# Designing a minibinder for a Burkholderiales competence regulator

This site on the regulator of competence-specific protein from Burkholderiales posed a problem of mixed chemistry. Its strands and loops exposed aromatic rings and methionines close to lysines and free backbone groups, and a lysine-rich tail lay alongside. A binder had to cover the greasy surface without cutting the polar groups off from water or another partner.

Target sequence: MSSDFVAYVHELLAPLGNVRSKRMFGGVGIYINDLFCALIADDYLYFKGDDENEAEFIAVDCPPFTYEKEGQLFSMRYYRAPDEALDNPHEMSRWARLGLAAALRKAANPKAKAKKAQPKVSKKLSPTQLS

Starting minibinder, 94 residues: NDIEPTEENVQWLVEIFKHMLKMNPKQAQKAFQKVMRGLDVSEPFQFAFMYLAPSLATEPDTEKIIRDLRKEMKEAGFSEEMFEFMKKVVREVR

Co-folded model of the target and the binder:
Amino acid sequence: MSSDFVAYVHELLAPLGNVRSKRMFGGVGIYINDLFCALIADDYLYFKGDDENEAEFIAVDCPPFTYEKEGQLFSMRYYRAPDEALDNPHEMSRWARLGLAAALRKAANPKAKAKKAQPKVSKKLSPTQLS
Amino acid sequence: NDIEPTEENVQWLVEIFKHMLKMNPKQAQKAFQKVMRGLDVSEPFQFAFMYLAPSLATEPDTEKIIRDLRKEMKEAGFSEEMFEFMKKVVREVR
Repeated sequence: MSSDFVAYVHELLAPLGNVRSKRMFGGVGIYINDLFCALIADDYLYFKGDDENEAEFIAVDCPPFTYEKEGQLFSMRYYRAPDEALDNPHEMSRWARLGLAAALRKAANPKAKAKKAQPKVSKKLSPTQLS
Repeated sequence: NDIEPTEENVQWLVEIFKHMLKMNPKQAQKAFQKVMRGLDVSEPFQFAFMYLAPSLATEPDTEKIIRDLRKEMKEAGFSEEMFEFMKKVVREVR
């Protein structure tokens, strides 16, 4: 993963707030105002998606982040930034705000607030509920 | 937020991984999504889980998994306590 690409993305995102990037599994996580809202993996930028915003990415054929290893395939609700976002700062701001809004919605989720007030383990899915 | 490093949560994660390892890739992906939606954990932890699961399925050298996990978790800023928690999960899955 190119350090030049990470620095470029950081500069493009700076108008949205306090941008911080950190290493994580698979690449680099990106926080805006302490909210995890984007990531870089294999020199592609991805923005946080949710039920409210994913249709915007799908409409322009921007797929979700997918990890594959030897026939095992997993995806996360992070969607590739359209090429115009990388070439146009105004477009970058528009697409990044979609990701930031998803992060804000997650932070405001009553379920997430309730879990912060409770012991963490009490509501885990059982293995039999996975099938 | 991350999972508390308790023995109960070790056993819960061990059972989740063992169950997922018996699934085909499409079933495993659905199960992963269901687990991630049901947990209130940080994105770095979610990605750690996503990268660890295929390694458990495909890498026969358990100690290699643990060495890679140590390196990646340190670089991702996880505590030594969280590494020891995940190492125990890996060893008990095997």

All structures here, and all gains, losses and ties, were computed rather than measured.

In the starting model, the binder's helix 3 lay across the target's aromatic surface, with helix 2 beside target Phe74 and helix 4 beside target Phe25. Helix 1 met the target's tail. A script chose the mutations, and each mutant was compared with the parent, meaning the best design up to that point.

## The polar rim and the flanks of helix 3

Engineered into the starting design, E8L, Q33H, D40T and E43A greatly loosened predicted binding. Binder Glu43 had formed salt bridges with target Lys48 and Lys106 and a hydrogen bond with target Tyr78, none of which an alanine side chain can make. Binder Gln33 had bonded to the backbone of target Ser75, while binder Glu8 and Asp40 had rested on the tail. The mutant could not be placed reliably, so the missing carboxylate at 43 was only one plausible cause.

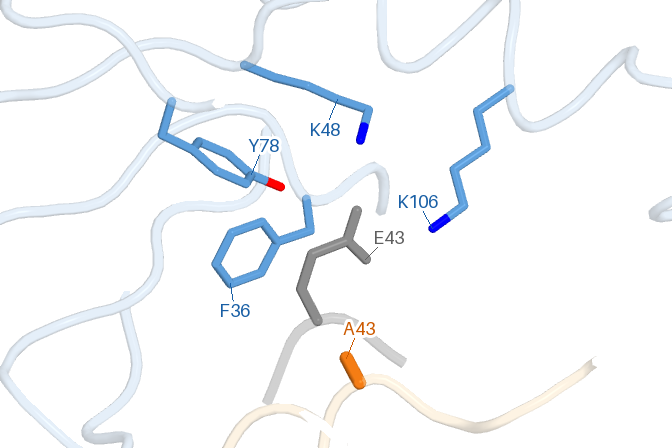
E43A laid onto the parent's pose, with the old side chain gray, the new one orange, and target Phe36, Lys48, Tyr78 and Lys106 blue. Throughout, dashed lines are the polar contacts of just the one model drawn; the discussion ignores those that don't recur across predictions.

The binder carrying G38E outperformed the parent in predicted binding. In helix 2, Gly38 had only grazed target Lys115, whereas the glutamate lay against target Leu125, and binder Asp40 gained a salt bridge to target Lys106. The added packing may have helped, as may glutamate's greater preference for a helix. G38E was carried forward.

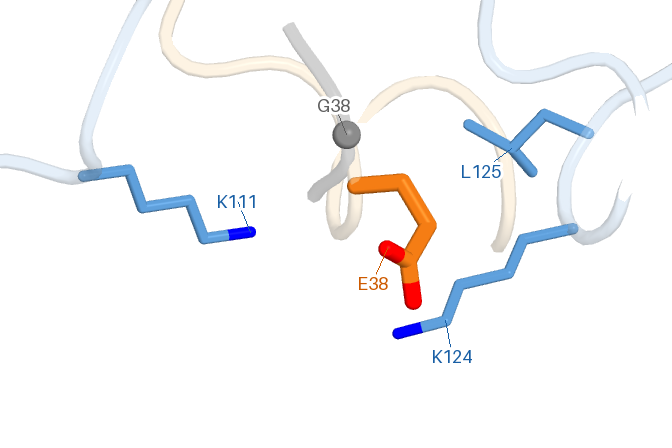
G38E with target Lys111, Lys124 and Leu125.

P25K rated as neutral for predicted binding. The helix 2 proline had made little contact with target Gly71; the lysine reached target Gln72 and hydrogen-bonded to the backbone of target Glu70. Such a bond competes with water and restrains a flexible side chain, which could explain the lack of benefit. The parent kept its proline.

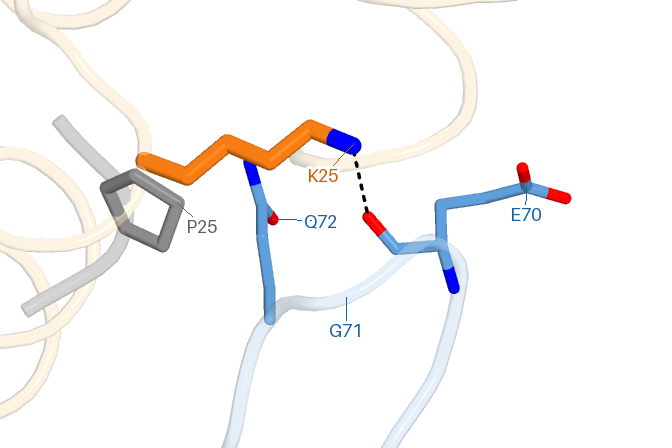
P25K with target Glu70, Gly71 and Gln72.

Compared with the parent, I16K, Q46H, A53F and F78D produced looser predicted binding. Binder positions 16, 46 and 53 still met target Leu130, Met76 and Phe74, respectively, but the pose shifted. The binder's loop residue Phe78 had leaned on target Phe25, and aspartate held no lasting contact there. Losing that aromatic pairing may have contributed, though the four effects could not be separated.

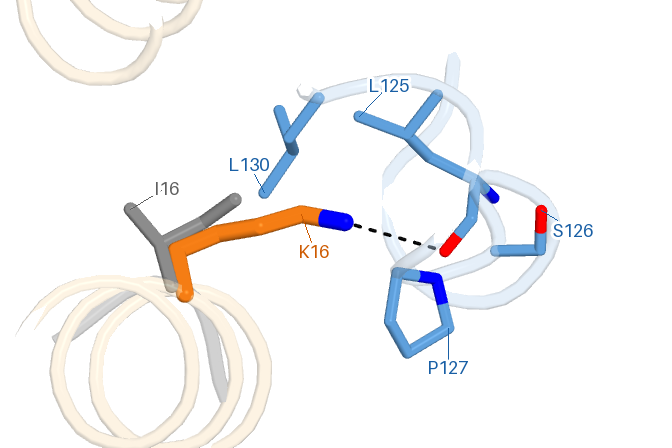
I16K with target Leu125, Ser126, Pro127 and Leu130.

## Around target Lys48 and Lys106

Introducing E4L and D40A weakened modelled binding sharply. Of these binder loop residues, Glu4 had only brushed target Lys116 and Gln118, while Asp40 had paired with target Lys106. No dependable pose emerged for the mutant. Removing acids that faced a basic surface was a likely cost, but neither mutation was tested alone.

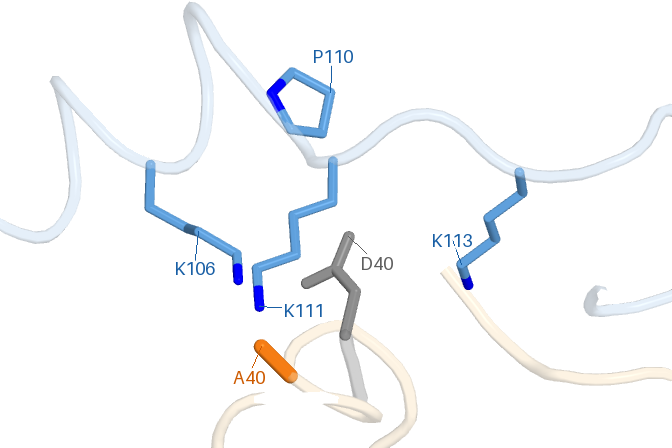
D40A laid onto the parent's pose, with target Lys106, Pro110, Lys111 and Lys113.

The E43D mutant underperformed the parent in predicted binding. At the start of helix 3, aspartate retained the salt bridge to target Lys48, the hydrogen bond to target Tyr78 and the packing against target Phe36. Shorter by a methylene, it no longer reached target Met76, which may account for the decline.

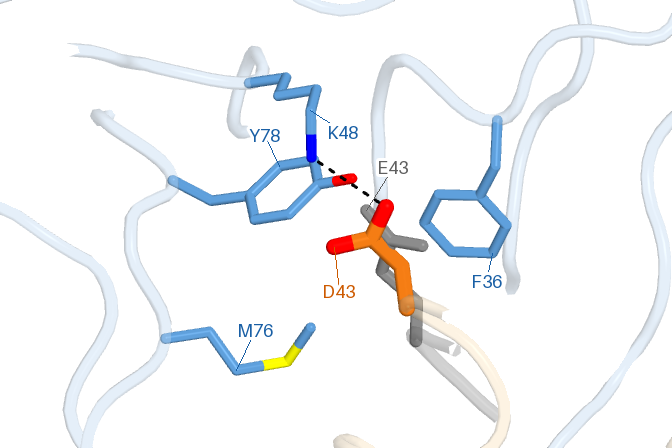
E43D with target Phe36, Lys48, Met76 and Tyr78.

E43D together with P54V was a predicted winner. Further along helix 3, Val54 kept the proline's contacts with target Lys69 and Phe74 and added target Tyr67, while binder Asp43 now paired with target Lys106 as well as Lys48. Since E43D alone had hurt, P54V made the difference in this background, perhaps by improving packing and restoring the backbone NH that proline denies a helix. Both mutations entered the parent.

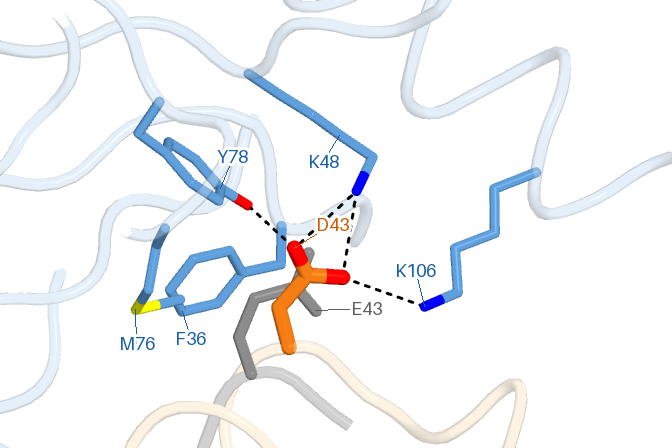
E43D with target Phe36, Lys48, Met76, Tyr78 and Lys106.

Against this new parent, I16M, H19Q, D43H and M50Y gave much looser predicted binding. Binder His43 still bonded to target Tyr78 but lost the lysine salt bridges, and the pose moved. In mid-helix 3, Tyr50 gained a bond to the backbone of target Ser75 while giving up target Phe65. In helix 1, Met16 stayed on target Leu125 and Gln19 scarcely reached it. The lost charge at 43 was a reasonable suspect, without clearing the other changes.

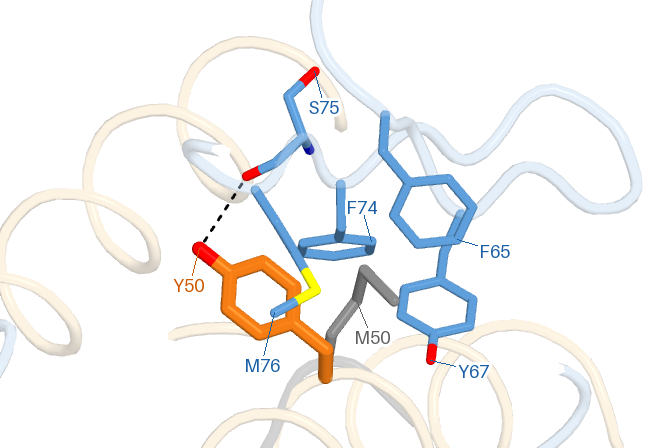
M50Y with target Phe65, Tyr67, Phe74, Ser75 and Met76.

## The aromatic surface and its margins

Built into the parent, P5I and A48L preserved predicted binding. Binder position 5, in a loop, had no persistent target contact before or after. Leu48 in helix 3 touched target Phe25 just as alanine had, so its extra bulk found no new partner. Neither mutation was retained.

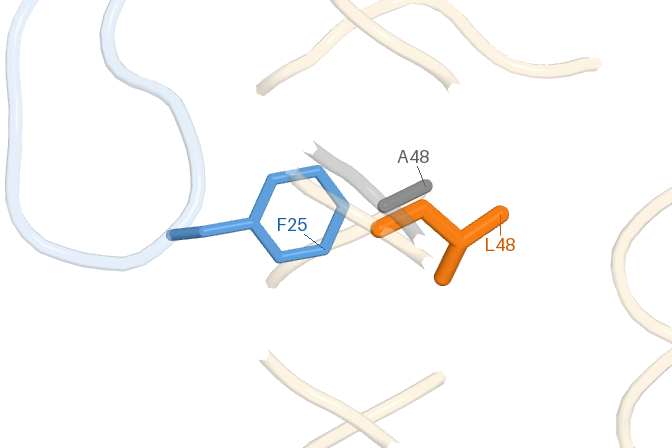
A48L with target Phe25.

The binder with F32Q and M50V roughly matched the parent in modelled binding. Binder Val50 held on to target Tyr67 and Phe74 but lost methionine's reach to target Phe65 and Met76. In helix 2, Gln32 stayed against target Phe74 and bonded to the backbone of target Ser75, while binder Gln29 and Gln33 lost their bonds to that backbone. Gains and losses may have cancelled, and the parent was unchanged.

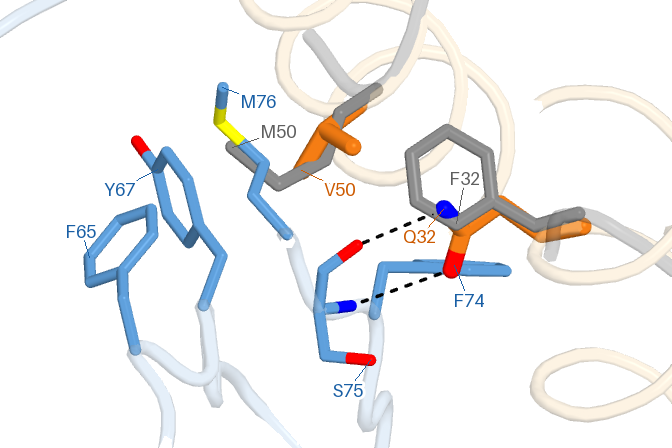
M50V and F32Q with target Phe65, Tyr67, Phe74, Ser75 and Met76.

H19M came out neutral for computed binding. The helix 1 histidine had skimmed target Pro127, Leu130 and Ser131, and methionine settled against target Leu125 and Ser126 instead. The tail is probably mobile, so closer packing there may have been worth little. The histidine stayed.

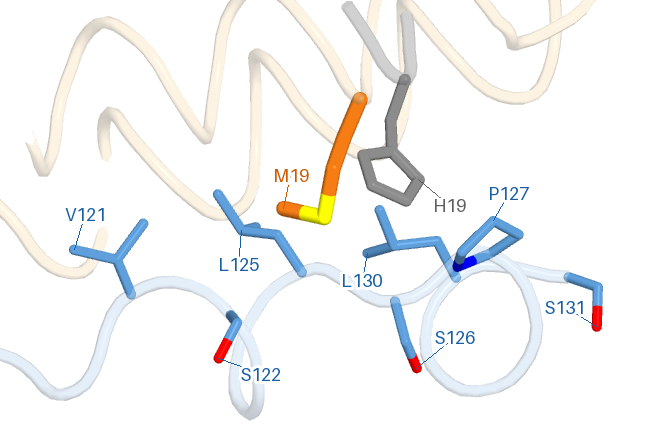
H19M with target Val121, Ser122, Leu125, Ser126, Pro127, Leu130 and Ser131.

Relative to the parent, Q46W produced about equivalent predicted binding. Gln46 in helix 3 had been in marginal contact with target Met76 and Lys106. Tryptophan packed against that methionine, usually a good partner for an aromatic ring, but neighbouring binder Phe47 lost target Met24, possibly offsetting the gain. Q46W was not carried forward.

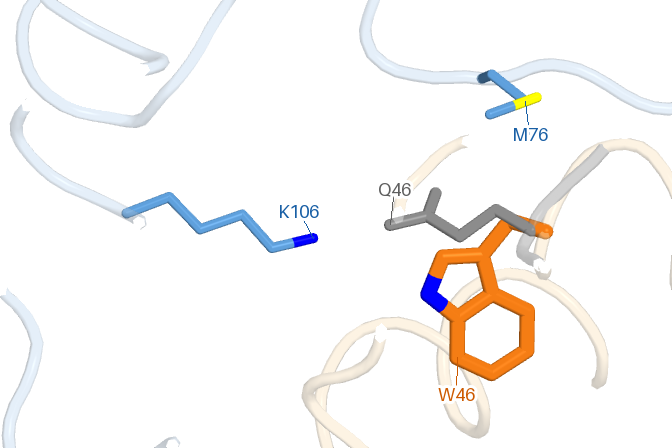
Q46W with target Met76 and Lys106.

## The charged edges of the site

Adding H19V, Q33D, D43Y and Q46V to the parent loosened predicted binding by a wide margin. Binder Tyr43 lay against target Phe36 and Tyr78, but offered only a neutral hydrogen bond to target Lys48 in place of the salt bridges. Binder Asp33 lost the bond to the backbone of target Ser75. Binder Val19 and Val46 met target Pro127 and Met76, respectively, apparently without making up for the polar losses.

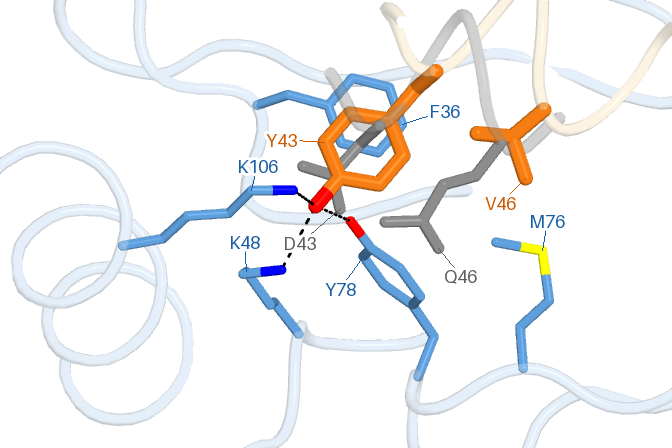
D43Y and Q46V with target Phe36, Lys48, Met76, Tyr78 and Lys106.

The mutant carrying D43S and E75I fell short of the parent in predicted binding. Binder Ser43 kept the aromatic contacts and the hydrogen bond to target Tyr78, but not the salt bridges. In helix 4, where Glu75 had hardly engaged the target, Ile75 lay on target Arg23 and bonded through its backbone to target Lys22. The result again suggested that charge mattered at 43, although E75I could have shared the blame.

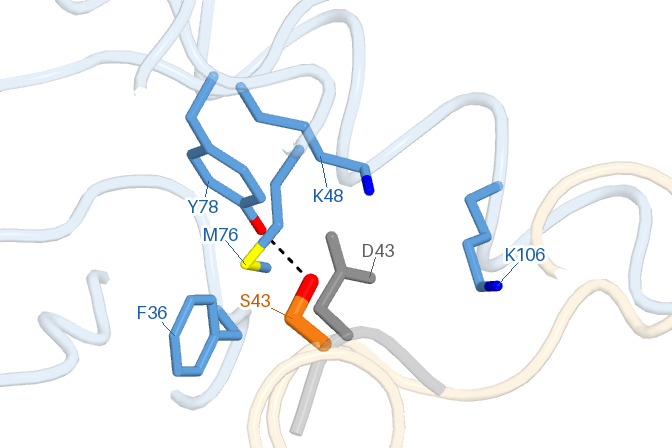
D43S with target Phe36, Lys48, Met76, Tyr78 and Lys106.

E38Y with Y51F amounted to a draw in predicted binding. Binder Glu38, by then touching target Val121 and salt-bridged to target Lys124, gave way to a tyrosine on target Leu125. In helix 3, Phe51 met target Phe25 as tyrosine had, suggesting that the hydroxyl was dispensable. The pair was not adopted.

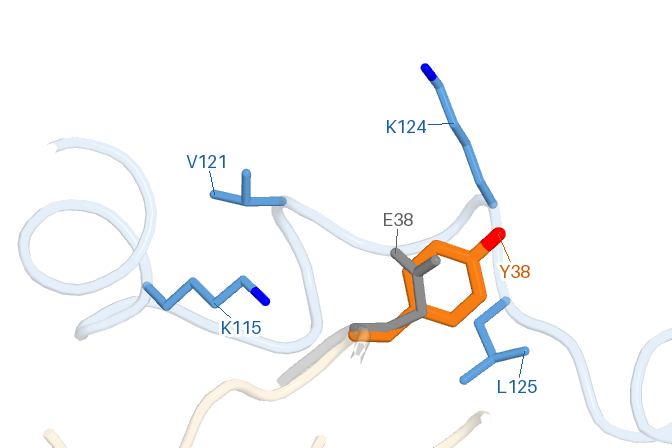
E38Y with target Lys115, Val121, Lys124 and Leu125.

## The target's Phe74 strand and tail

Compared with the parent, Q29E, R37D, F47Y and M50W produced tighter predicted binding. Binder Trp50 kept methionine's partners, target Phe65, Tyr67, Phe74 and Met76, while adding target Ser75 and a hydrogen bond to the Phe74 backbone. Binder Tyr47 lost target Phe65 but kept its other packing and bonded to the backbone of target Phe25. Each ring thus covered nonpolar surface while satisfying a backbone group.

In helix 2, Glu29 added a bond to the side chain of target Ser75. R37D removed a positive charge near target Arg77, and the new residue's backbone bonded to target Lys111. Any of these changes could have helped, and all four were carried forward.

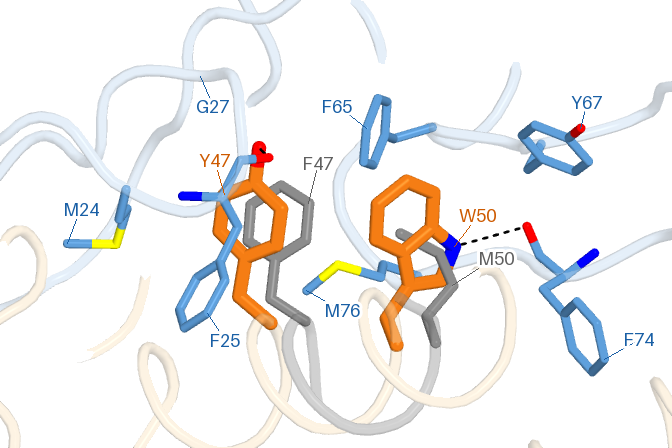
F47Y and M50W with target Met24, Phe25, Gly27, Phe65, Tyr67, Phe74 and Met76.

Engineered into that parent, E8Y, Q11H, F32L and G77I greatly weakened modelled binding. In helix 1, Tyr8 lost glutamate's contact with target Lys120, and position 11 remained off the interface. Binder Leu32 no longer held target Phe74, although Ile77, in a binder loop, gained packing on target Lys22. The pose shifted and binder Gln33 lost its bonds to target Ser75, suggesting a poorer grip on this strand that could not be traced to one mutation.

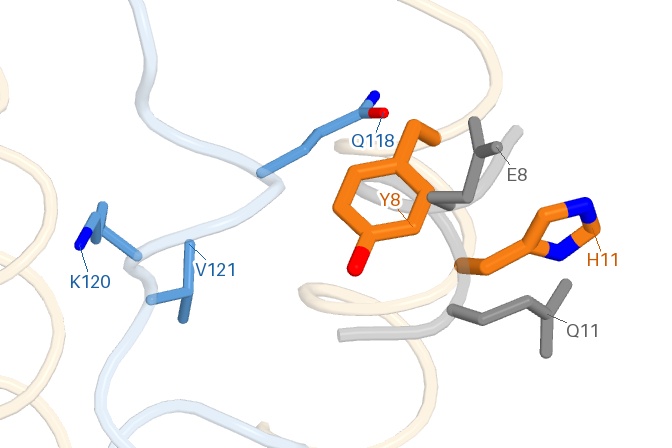
E8Y and Q11H with target Gln118, Lys120 and Val121.

The A53L mutant trailed the parent in predicted binding. Leucine in helix 3 touched target Phe74 as alanine had, but binder Met20 and Glu29 both lost contact with that ring. The larger side chain probably crowded the space around it, a reading consistent with the earlier mutant containing A53F. Alanine was retained.

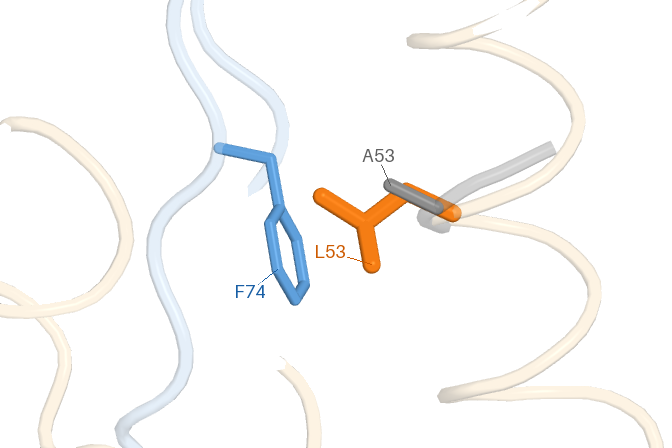
A53L with target Phe74.

## The interface as a whole

The best design carried Q29E, R37D, G38E, E43D, F47Y, M50W and P54V, and its predicted binding was far better than that of the starting design.

Final sequence: NDIEPTEENVQWLVEIFKHMLKMNPKQAEKAFQKVMDELDVSDPFQYAFWYLAVSLATEPDTEKIIRDLRKEMKEAGFSEEMFEFMKKVVREVR

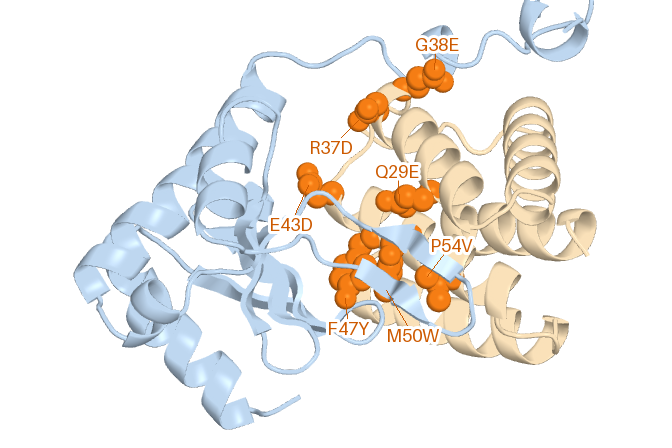
The final complex, with the target pale blue, the binder pale orange and the side chains that differ from the start as orange spheres.

The predictions favored an interface carried by binder helix 3. In the best design, aromatics able to donate hydrogen bonds, Tyr47 and Trp50, covered the target's nonpolar surface and reached its backbone, though their benefit was seen only alongside Glu29 and Asp37. Around target Phe74, the models preferred a small alanine at binder position 53 and valine over proline at 54, with binder Phe32 against the ring and Gln33 bonded to target Ser75. Binder Tyr51, Met73 and Phe78 helped cover target Phe25.

At the rim, the predictions favored glutamate over glycine at binder position 38, and a carboxylate at 43 facing target Lys48 and Lys106. Aspartate at 43 was no improvement on glutamate by itself. Every mutant lacking the acid at 43 or 40 fared worse, although each also carried other changes. The models therefore argued against removing those acids, enlarging position 53 or stripping cover from target Phe25 and Phe74, and gave little reason to add hydrophobic bulk at binder positions 19, 46 or 48.